Edits to a nanobody designed against a bacterial YlxR domain-containing protein

Target, a bacterial YlxR domain-containing protein: MKPNYRRCISCRKVAPKQAFWRIVRVYPSQEVQLDHGMGRSAYLCPEKSCLDNATKKNRLGRTLKASVPPTIYQSLWERLEELPP

Starting nanobody (VHH), numbered sequentially along the chain: EVQLLESGGGEVQPGGSLRLSCAASGFTFEFYTMSWYRQAPGKQREWVSTIFFVGSTRYAESVKGRFTISRDNAKNTLYLQMSSLRAEDTAVYYCAASQSYISRRRASIEELYDYWGQGTLVTVKP

A model of the two together, with the target as the first chain:
């Protein structure tokens, strides 16, 4: 896999990392947050089917080896409902 | 070096159809989310439709059921099939490309899109 490419945890599609949402378990606090921070990361297509699959299968929790706060899922669902300006 | 070139605009009667194209070069088209915007005289630029790099689509309420966005990654081309055209669809139509996730919460339209075309005029006769 090319250095700046990542794979979606749900559909396994490969693309440049900036095309995905990034969810991070930040070192050293171990808190889970969106977009920024250094630590174990999961990448997810910004698409309803991929978020739904990740939610139902607990793919974020399994990939990050952490409990994912409900507010993370809520924020991602809100992103899906936003229309472009 | 990067280019987005719209074509297919013209005059059409109410109820008519047009197909717009946006030819892309100078970047890896298949990894970009693509959008159509339009701007009528004296009005702000208005979002029309988006097709994400993964293939899912979104439409403004004013065009749902009448317009279809599509892409052909082998030809580096974005399309907008317009049907049941109305006078209020008269505008200059622009294509735009973004490698980042599109969110109105955190960015202006200028920050969300990396590249813009120059536009193609669609006129629906009264």
């Amino acid at each position: 896999m090319k250095p700046n490419y990542r794979r979606c945890i749900s559909c396994r599609k490969v693309a440049p990392k900036q095309a995905f949402w990034r969810i991070v378990r930040v070192y050293p606090s171990q808190e889970v947050q969106l977009d920024h921070g250094m630590g174990r990361s999961a990448y997810l297509c910004p698409e309803k089917s991929c978020l739904d699959n990740a939610t139902k299968k607990n793919r974020l929790g399994r990939t990050l080896k952490a409990s994912v706060p409900p507010t993370i899922y809520q924020s991602l669902w809100e992103r899906l409902e936003e229309l472009p300006p | 070096e990067v280019q987005l070139l719209e074509s297919g605009g013209g005059e059409v009667q109410p109820g008519g159809s047009l197909r717009l194209s946006c030819a892309a070069s100078g970047f890896t088209f298949e990894f970009y989310t693509m959008s159509w915007y339009r701007q009528a005289p004296g009005k702000q630029r208005e979002w029309v439709s988006t097709i994400f790099f993964v293939g899912s689509t979104r439409y403004a309420e004013s065009v749902k059921g009448r317009f279809t966005i599509s892409r052909d990654n082998a030809k580096n081309t974005l399309y907008l099939q317009m049907s049941s055209l109305r006078a209020e669809d008269t505008a200059v139509y622009y294509c735009a490309a973004s490698q980042s996730y599109i969110s109105r919460r955190r960015a202006s339209i200028e920050e969300l899109y990396d590249y813009w075309g120059q536009g193609t005029l669609v006129t629906v006769k009264p």

All structures and binding effects described here are computed predictions that would need to be confirmed by experiment.

Round 1. For the binder carrying S100G, the predicted association with the target is on par with the starting design. The edit removes a small polar side chain from CDR3 and allows the backbone more freedom. Neither version can be placed reliably on the target, so there are no contacts to compare. The starting design is retained.

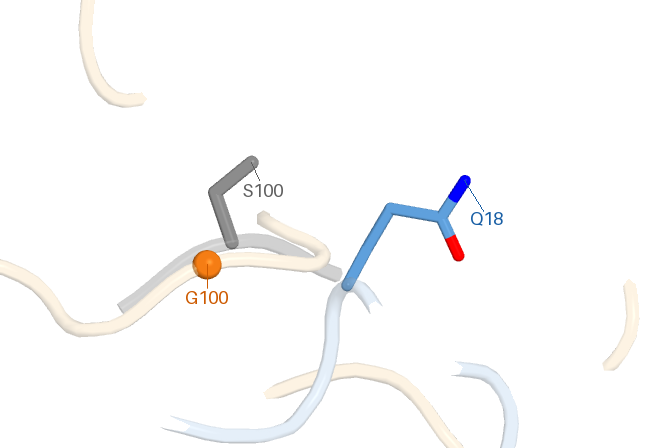
Binder edit S100G and target Q18, with the old side chain in gray, the new residue in orange and target residues in blue. In every panel, a dashed line is a polar contact in that particular model; some don't hold up in repeat predictions, and the text doesn't count them.

Round 2. Introduced into the starting design, F52S+Q99L produces a predicted gain in binding. The nanobody now takes up a defined position on the target. In CDR2, S52 hydrogen-bonds to target E47, and in CDR3, L99 rests against target P16 and Q18. A small hydroxyl suits a carboxylate, and leucine suits the nonpolar proline ring, so either edit could contribute; this round does not separate them. Both are carried forward.

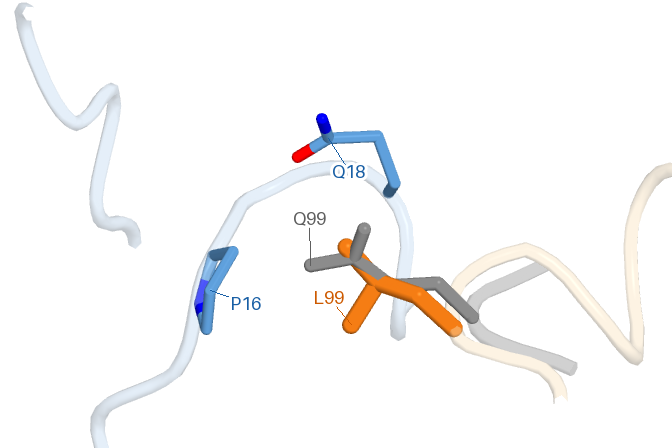
Binder edit Q99L with target P16 and Q18.

Round 3. For F31L, predicted affinity shows a large decline from the best design so far. F31 in CDR1 lies against target Y5, A15 and P16, whereas the leucine variant has no reliable binding position. Since leucine is also hydrophobic, the result suggests that this patch needs the broad, flat surface of the ring. F31 is kept.

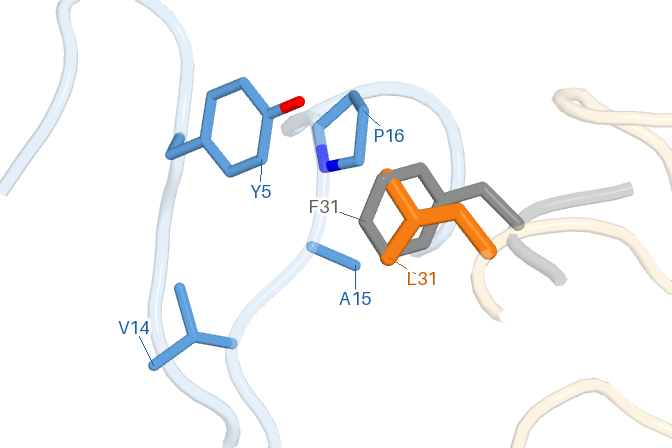
Binder edit F31L with target Y5, V14, A15 and P16.

Round 4. Variant V54S+A107L is predicted to be affinity-lowering. V54 in CDR2 packs against target K13 and E47; serine keeps the K13 contact and exchanges packing on E47 for a hydrogen bond. A107 in CDR3 only grazes target P85, and L107 finds no lasting partner. Elsewhere, binder Y101 moves from target P84 to P46, and binder I102 leaves target W21. The new hydrogen bond may not repay the lost packing, but neither edit can be blamed alone. Both are dropped.

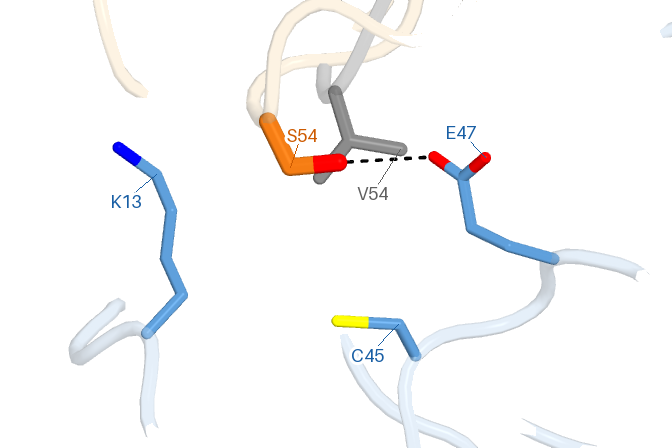
Binder edit V54S with target K13, C45 and E47.

Round 5. R105K leaves predicted binding essentially no different. R105 in CDR3 forms a salt bridge with target E82 while lying against the like-charged target R79. Lysine keeps the salt bridge and gives up both the packing and the close approach of like charges, effects that may cancel. Binder F53 also gains contact with target A15, while binder Y37 loses a hydrogen bond to the target P85 backbone. R105 stays.

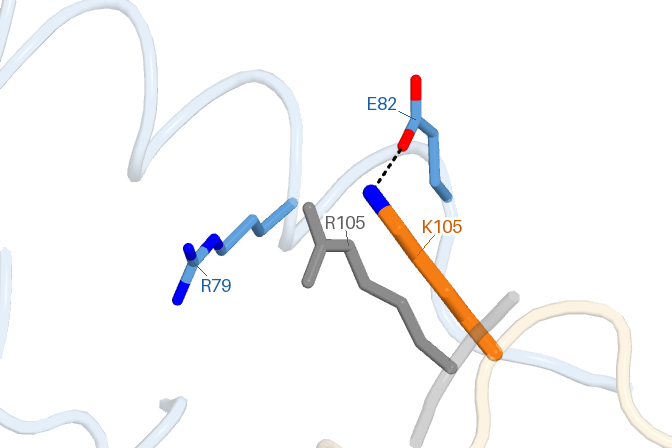
Binder edit R105K with target R79 and E82.

Round 6. For the binder carrying F31L+L99F, the modelled association is strongly disfavored relative to the best design so far. Before the edits, F31 covers target Y5, A15 and P16, and L99 meets target P16 and Q18; afterwards, the binder cannot be placed with confidence. F31L has a similar effect alone, so the round says little about phenylalanine at position 99. Neither edit is kept.

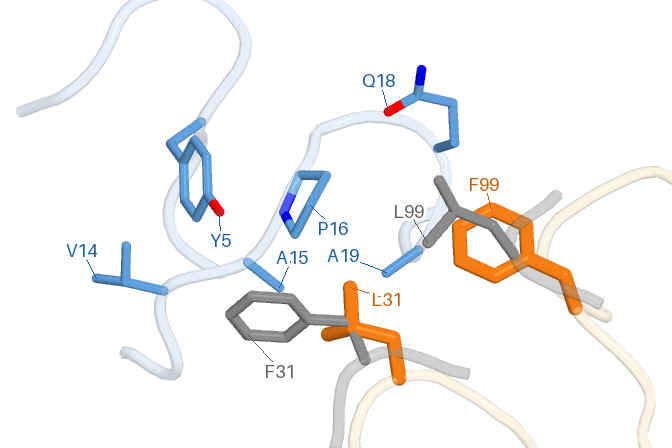
Binder edits F31L+L99F with target Y5, V14, A15, P16, Q18 and A19.

Round 7. Introduced into the best design so far, F31L+S100K produces a large loss in predicted binding. The aromatic ring facing target Y5, A15 and P16 is again removed, and S100, which only brushes target Q18, becomes long and positively charged. No dependable binding position emerges. F31L could account for the whole loss, leaving the effect of the lysine unresolved. Both edits are discarded.

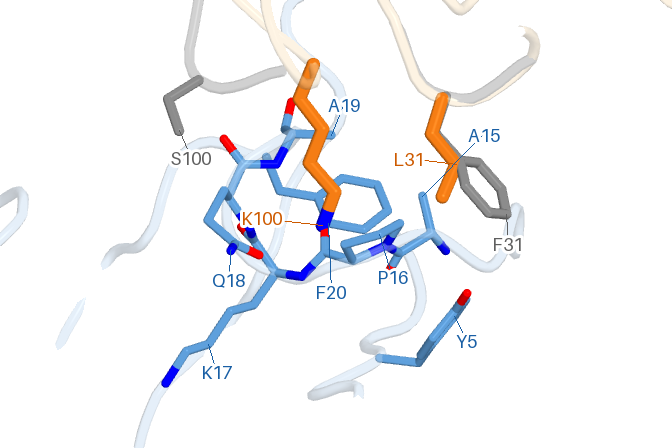
Binder edits F31L+S100K, superimposed on the earlier design's pose, with target Y5 and A15 through F20.

Round 8. For S52H, computed affinity falls far below that of the best design so far. S52 hydrogen-bonds to target E47, but with histidine the binder has no well-defined placement. Histidine can also form hydrogen bonds, so the likely difficulty is the size or geometry of its ring at a site that accommodates serine. S52 is retained.

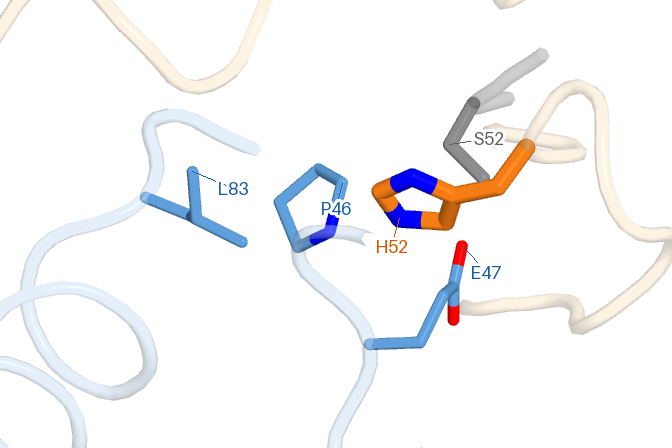
Binder edit S52H with target P46, E47 and L83.

Round 9. Variant V54E is predicted to be affinity-lowering. Like valine, glutamate lies against target K13 and E47, and it also reaches target C45. It makes no salt bridge with K13, however, and brings a negative charge near E47. That may cost more than the added contact returns. V54 stays.

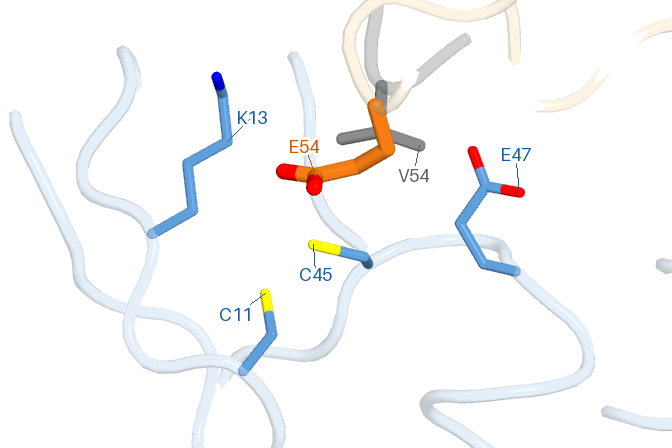
Binder edit V54E with target C11, K13, C45 and E47.

Round 10. T28D makes predicted binding stronger. T28 in CDR1 has no persistent contact with the target, and D28 only skims target Y5. Elsewhere, binder F53 gains packing against target A15, and binder Y113 gains a hydrogen bond to the target P85 backbone. The aspartate's own contact does not explain the gain, which may be indirect. T28D is carried forward.

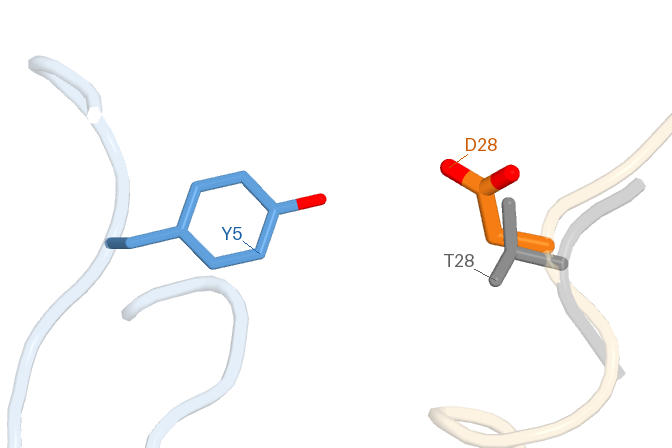
Binder edit T28D with target Y5.

Round 11. For the binder carrying L99Q+S100K, the predicted association is strongly disfavored relative to the best design so far. Where L99 packs against target P16 and Q18, Q99 makes only glancing contact with these residues and target A19. K100 loses the faint contact of S100 with target Q18. Binder F53 also leaves target F20, and binder R58 and Y101 rearrange along target L83 to P85. Looser packing at position 99 is a plausible cause, although the edits are not separated here. Both are dropped.

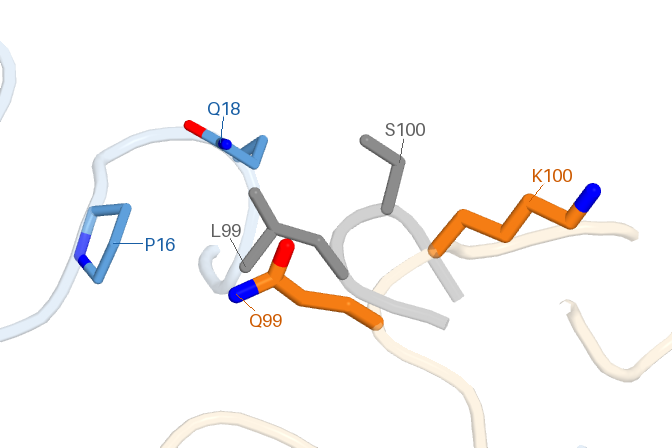
Binder edits L99Q+S100K with target P16 and Q18.

Round 12. Introduced alone into the best design so far, L99Q produces a large loss in predicted binding. Glutamine still lies against target Q18 but no longer packs against target P16. Binder F53 and I102 lose their contacts with target F20 and W21, respectively, and binder Y101 loses its hydrogen bond to the target P84 backbone. This reversal of one edit from round 2 shows that L99 matters in its own right, probably because a nonpolar side chain seats better on this patch. L99 is kept.

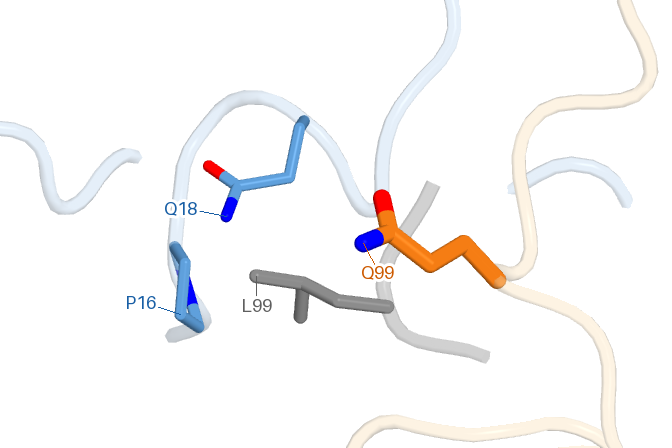
Binder edit L99Q with target P16 and Q18.

Round 13. For D28W+R58F, predicted affinity shows a steep decline from the best design so far. W28 trades a marginal contact with target Y5 for packing against target K2 and P16. R58 in CDR2 lies along target L83 and hydrogen-bonds to the target P84 backbone, whereas F58 only rests on target P85. Binder Y101 and L112 lose packing against P84, although binder W47 gains it. Phenylalanine cannot replace the arginine's hydrogen bond, which may contribute, but neither edit is isolated. Neither is retained.

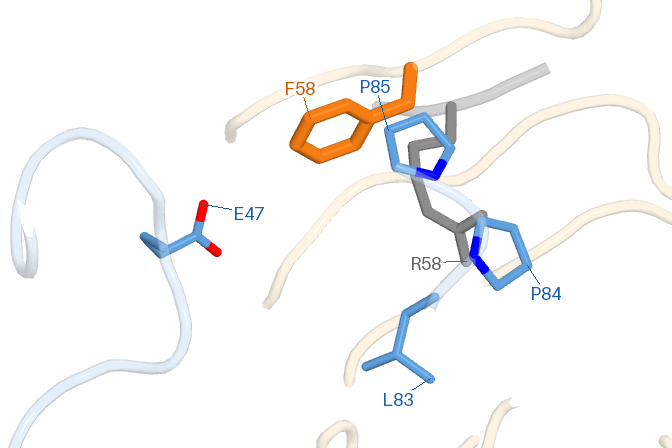
Binder edit R58F with target E47, L83, P84 and P85.

Round 14. Variant V54Y is computed to be affinity-lowering. Tyrosine keeps the valine's contacts with target K13 and E47 and adds target C45 and P46, but the binder shifts. Binder F53 leaves target F20, and binder R58 loses its packing against target L83 while gaining a hydrogen bond to the target L80 backbone. The larger ring appears to win local contacts at the expense of its neighbors' fit. V54 remains.

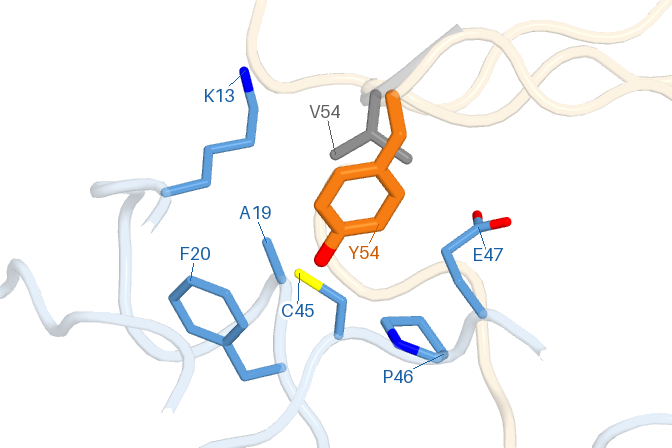
Binder edit V54Y with target K13, A19, F20, C45, P46 and E47.

Round 15. Y113V makes predicted binding weaker. Y113 in CDR3 hydrogen-bonds to the backbone of target P85; valine, shorter and without a hydroxyl, makes no stable contact. Binder Y101 moves from target P84 to W21 and R79, and binder I102 loses contact with W21. The loss may reflect the missing hydrogen bond, the rearranged CDR3 contacts or both. Y113 is kept.

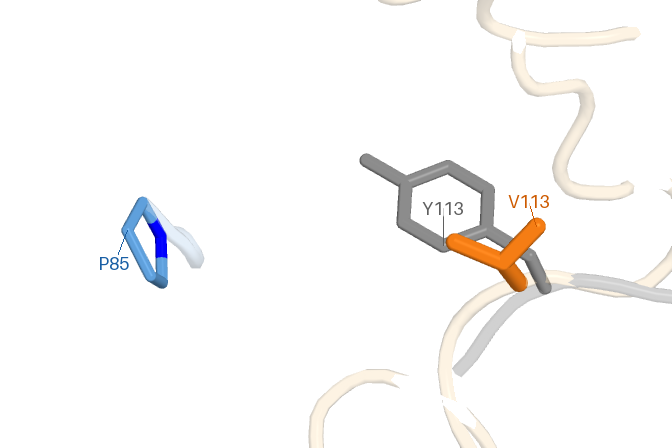
Binder edit Y113V with target P85.

Round 16. For the binder carrying F53E, the modelled association is strongly disfavored relative to the best design so far. F53 in CDR2 sits among target K13, A15, A19 and F20, and the glutamate variant cannot be positioned reliably. Despite the lysine, this surface is largely nonpolar, so replacing the ring probably removes important packing and puts a charge where it is poorly tolerated. F53 stays.

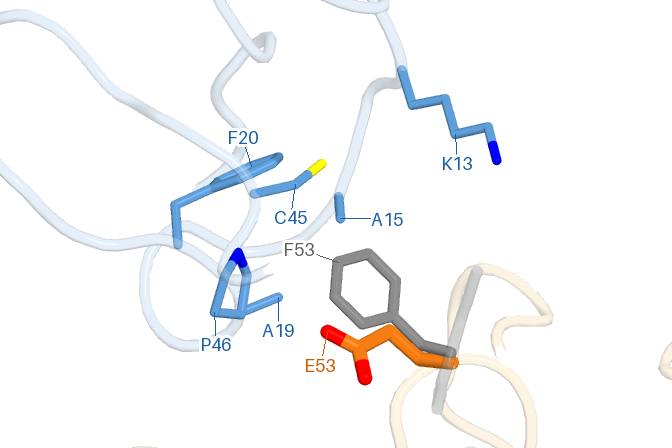
Binder edit F53E with target K13, A15, A19, F20, C45 and P46.

Round 17. Introduced into the best design so far, T33N produces a predicted gain in binding. Neither residue at this CDR1 position makes sustained contact with the target, so the effect is presumably indirect. The binder shifts, its framework residue W47 gains packing against target P84, and its CDR3 residue S103 gains a hydrogen bond to target E82. Meanwhile, binder Y101 releases target P84 and binder I102 leaves target W21. The contacts alone do not show why this exchange is favorable. T33N is carried forward.

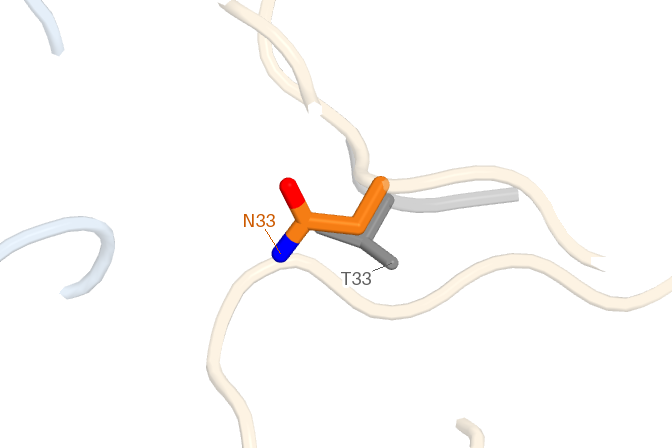
Binder edit T33N, with no target residue near enough to be drawn.

The best design overall carries T28D+T33N+F52S+Q99L. It is predicted to bind far better than the starting design, and its interface is modelled with moderate confidence.

Final sequence: EVQLLESGGGEVQPGGSLRLSCAASGFDFEFYNMSWYRQAPGKQREWVSTISFVGSTRYAESVKGRFTISRDNAKNTLYLQMSSLRAEDTAVYYCAASLSYISRRRASIEELYDYWGQGTLVTVKP

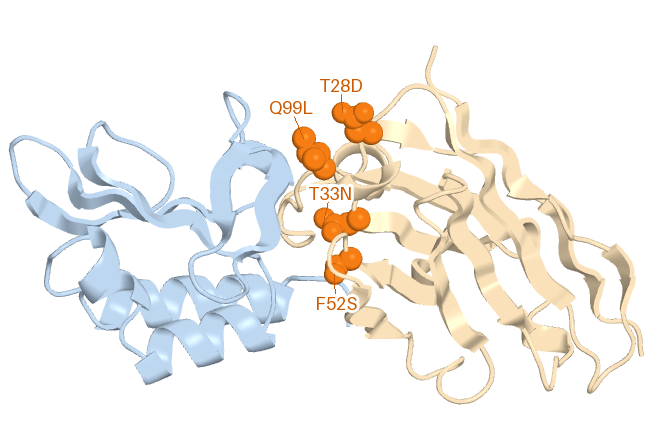
The final complex, with the target in pale blue, the binder in pale orange and the side chains that differ from the start as orange spheres.

Against this target, the predictions favor aromatic and aliphatic side chains over the surface around target A15 and P16. In the final model, binder F31 covers target Y5, A15 and P16, binder F53 covers target K13, A15 and A19, and binder L99 lies against target Q18. At target E47 they favor compact residues, with binder S52 and S56 supplying hydrogen bonds and binder V54 packing against both E47 and target K13.

Along target E82 to P85, the favored design mixes packing with polar contacts. Binder W47, Y101 and R104 pack against this stretch, and binder R58 lies on target L83 while hydrogen-bonding to the P84 backbone. Target E82 takes a hydrogen bond from binder S103 and a salt bridge from binder position 105, where lysine does about as well as arginine in the design tested. Binder D28, N33 and Y113 are also preferred, although none is among the main contacts of the final model.

The predictions argue most strongly against leucine at binder position 31, histidine at 52, glutamate at 53 and glutamine at 99. They also disfavor an acidic or bulky residue at 54, even when it touches more of the target. They favor keeping aromatic rings at 31 and 53, leucine at 99, a small hydroxyl at 52 and a compact nonpolar side chain at 54.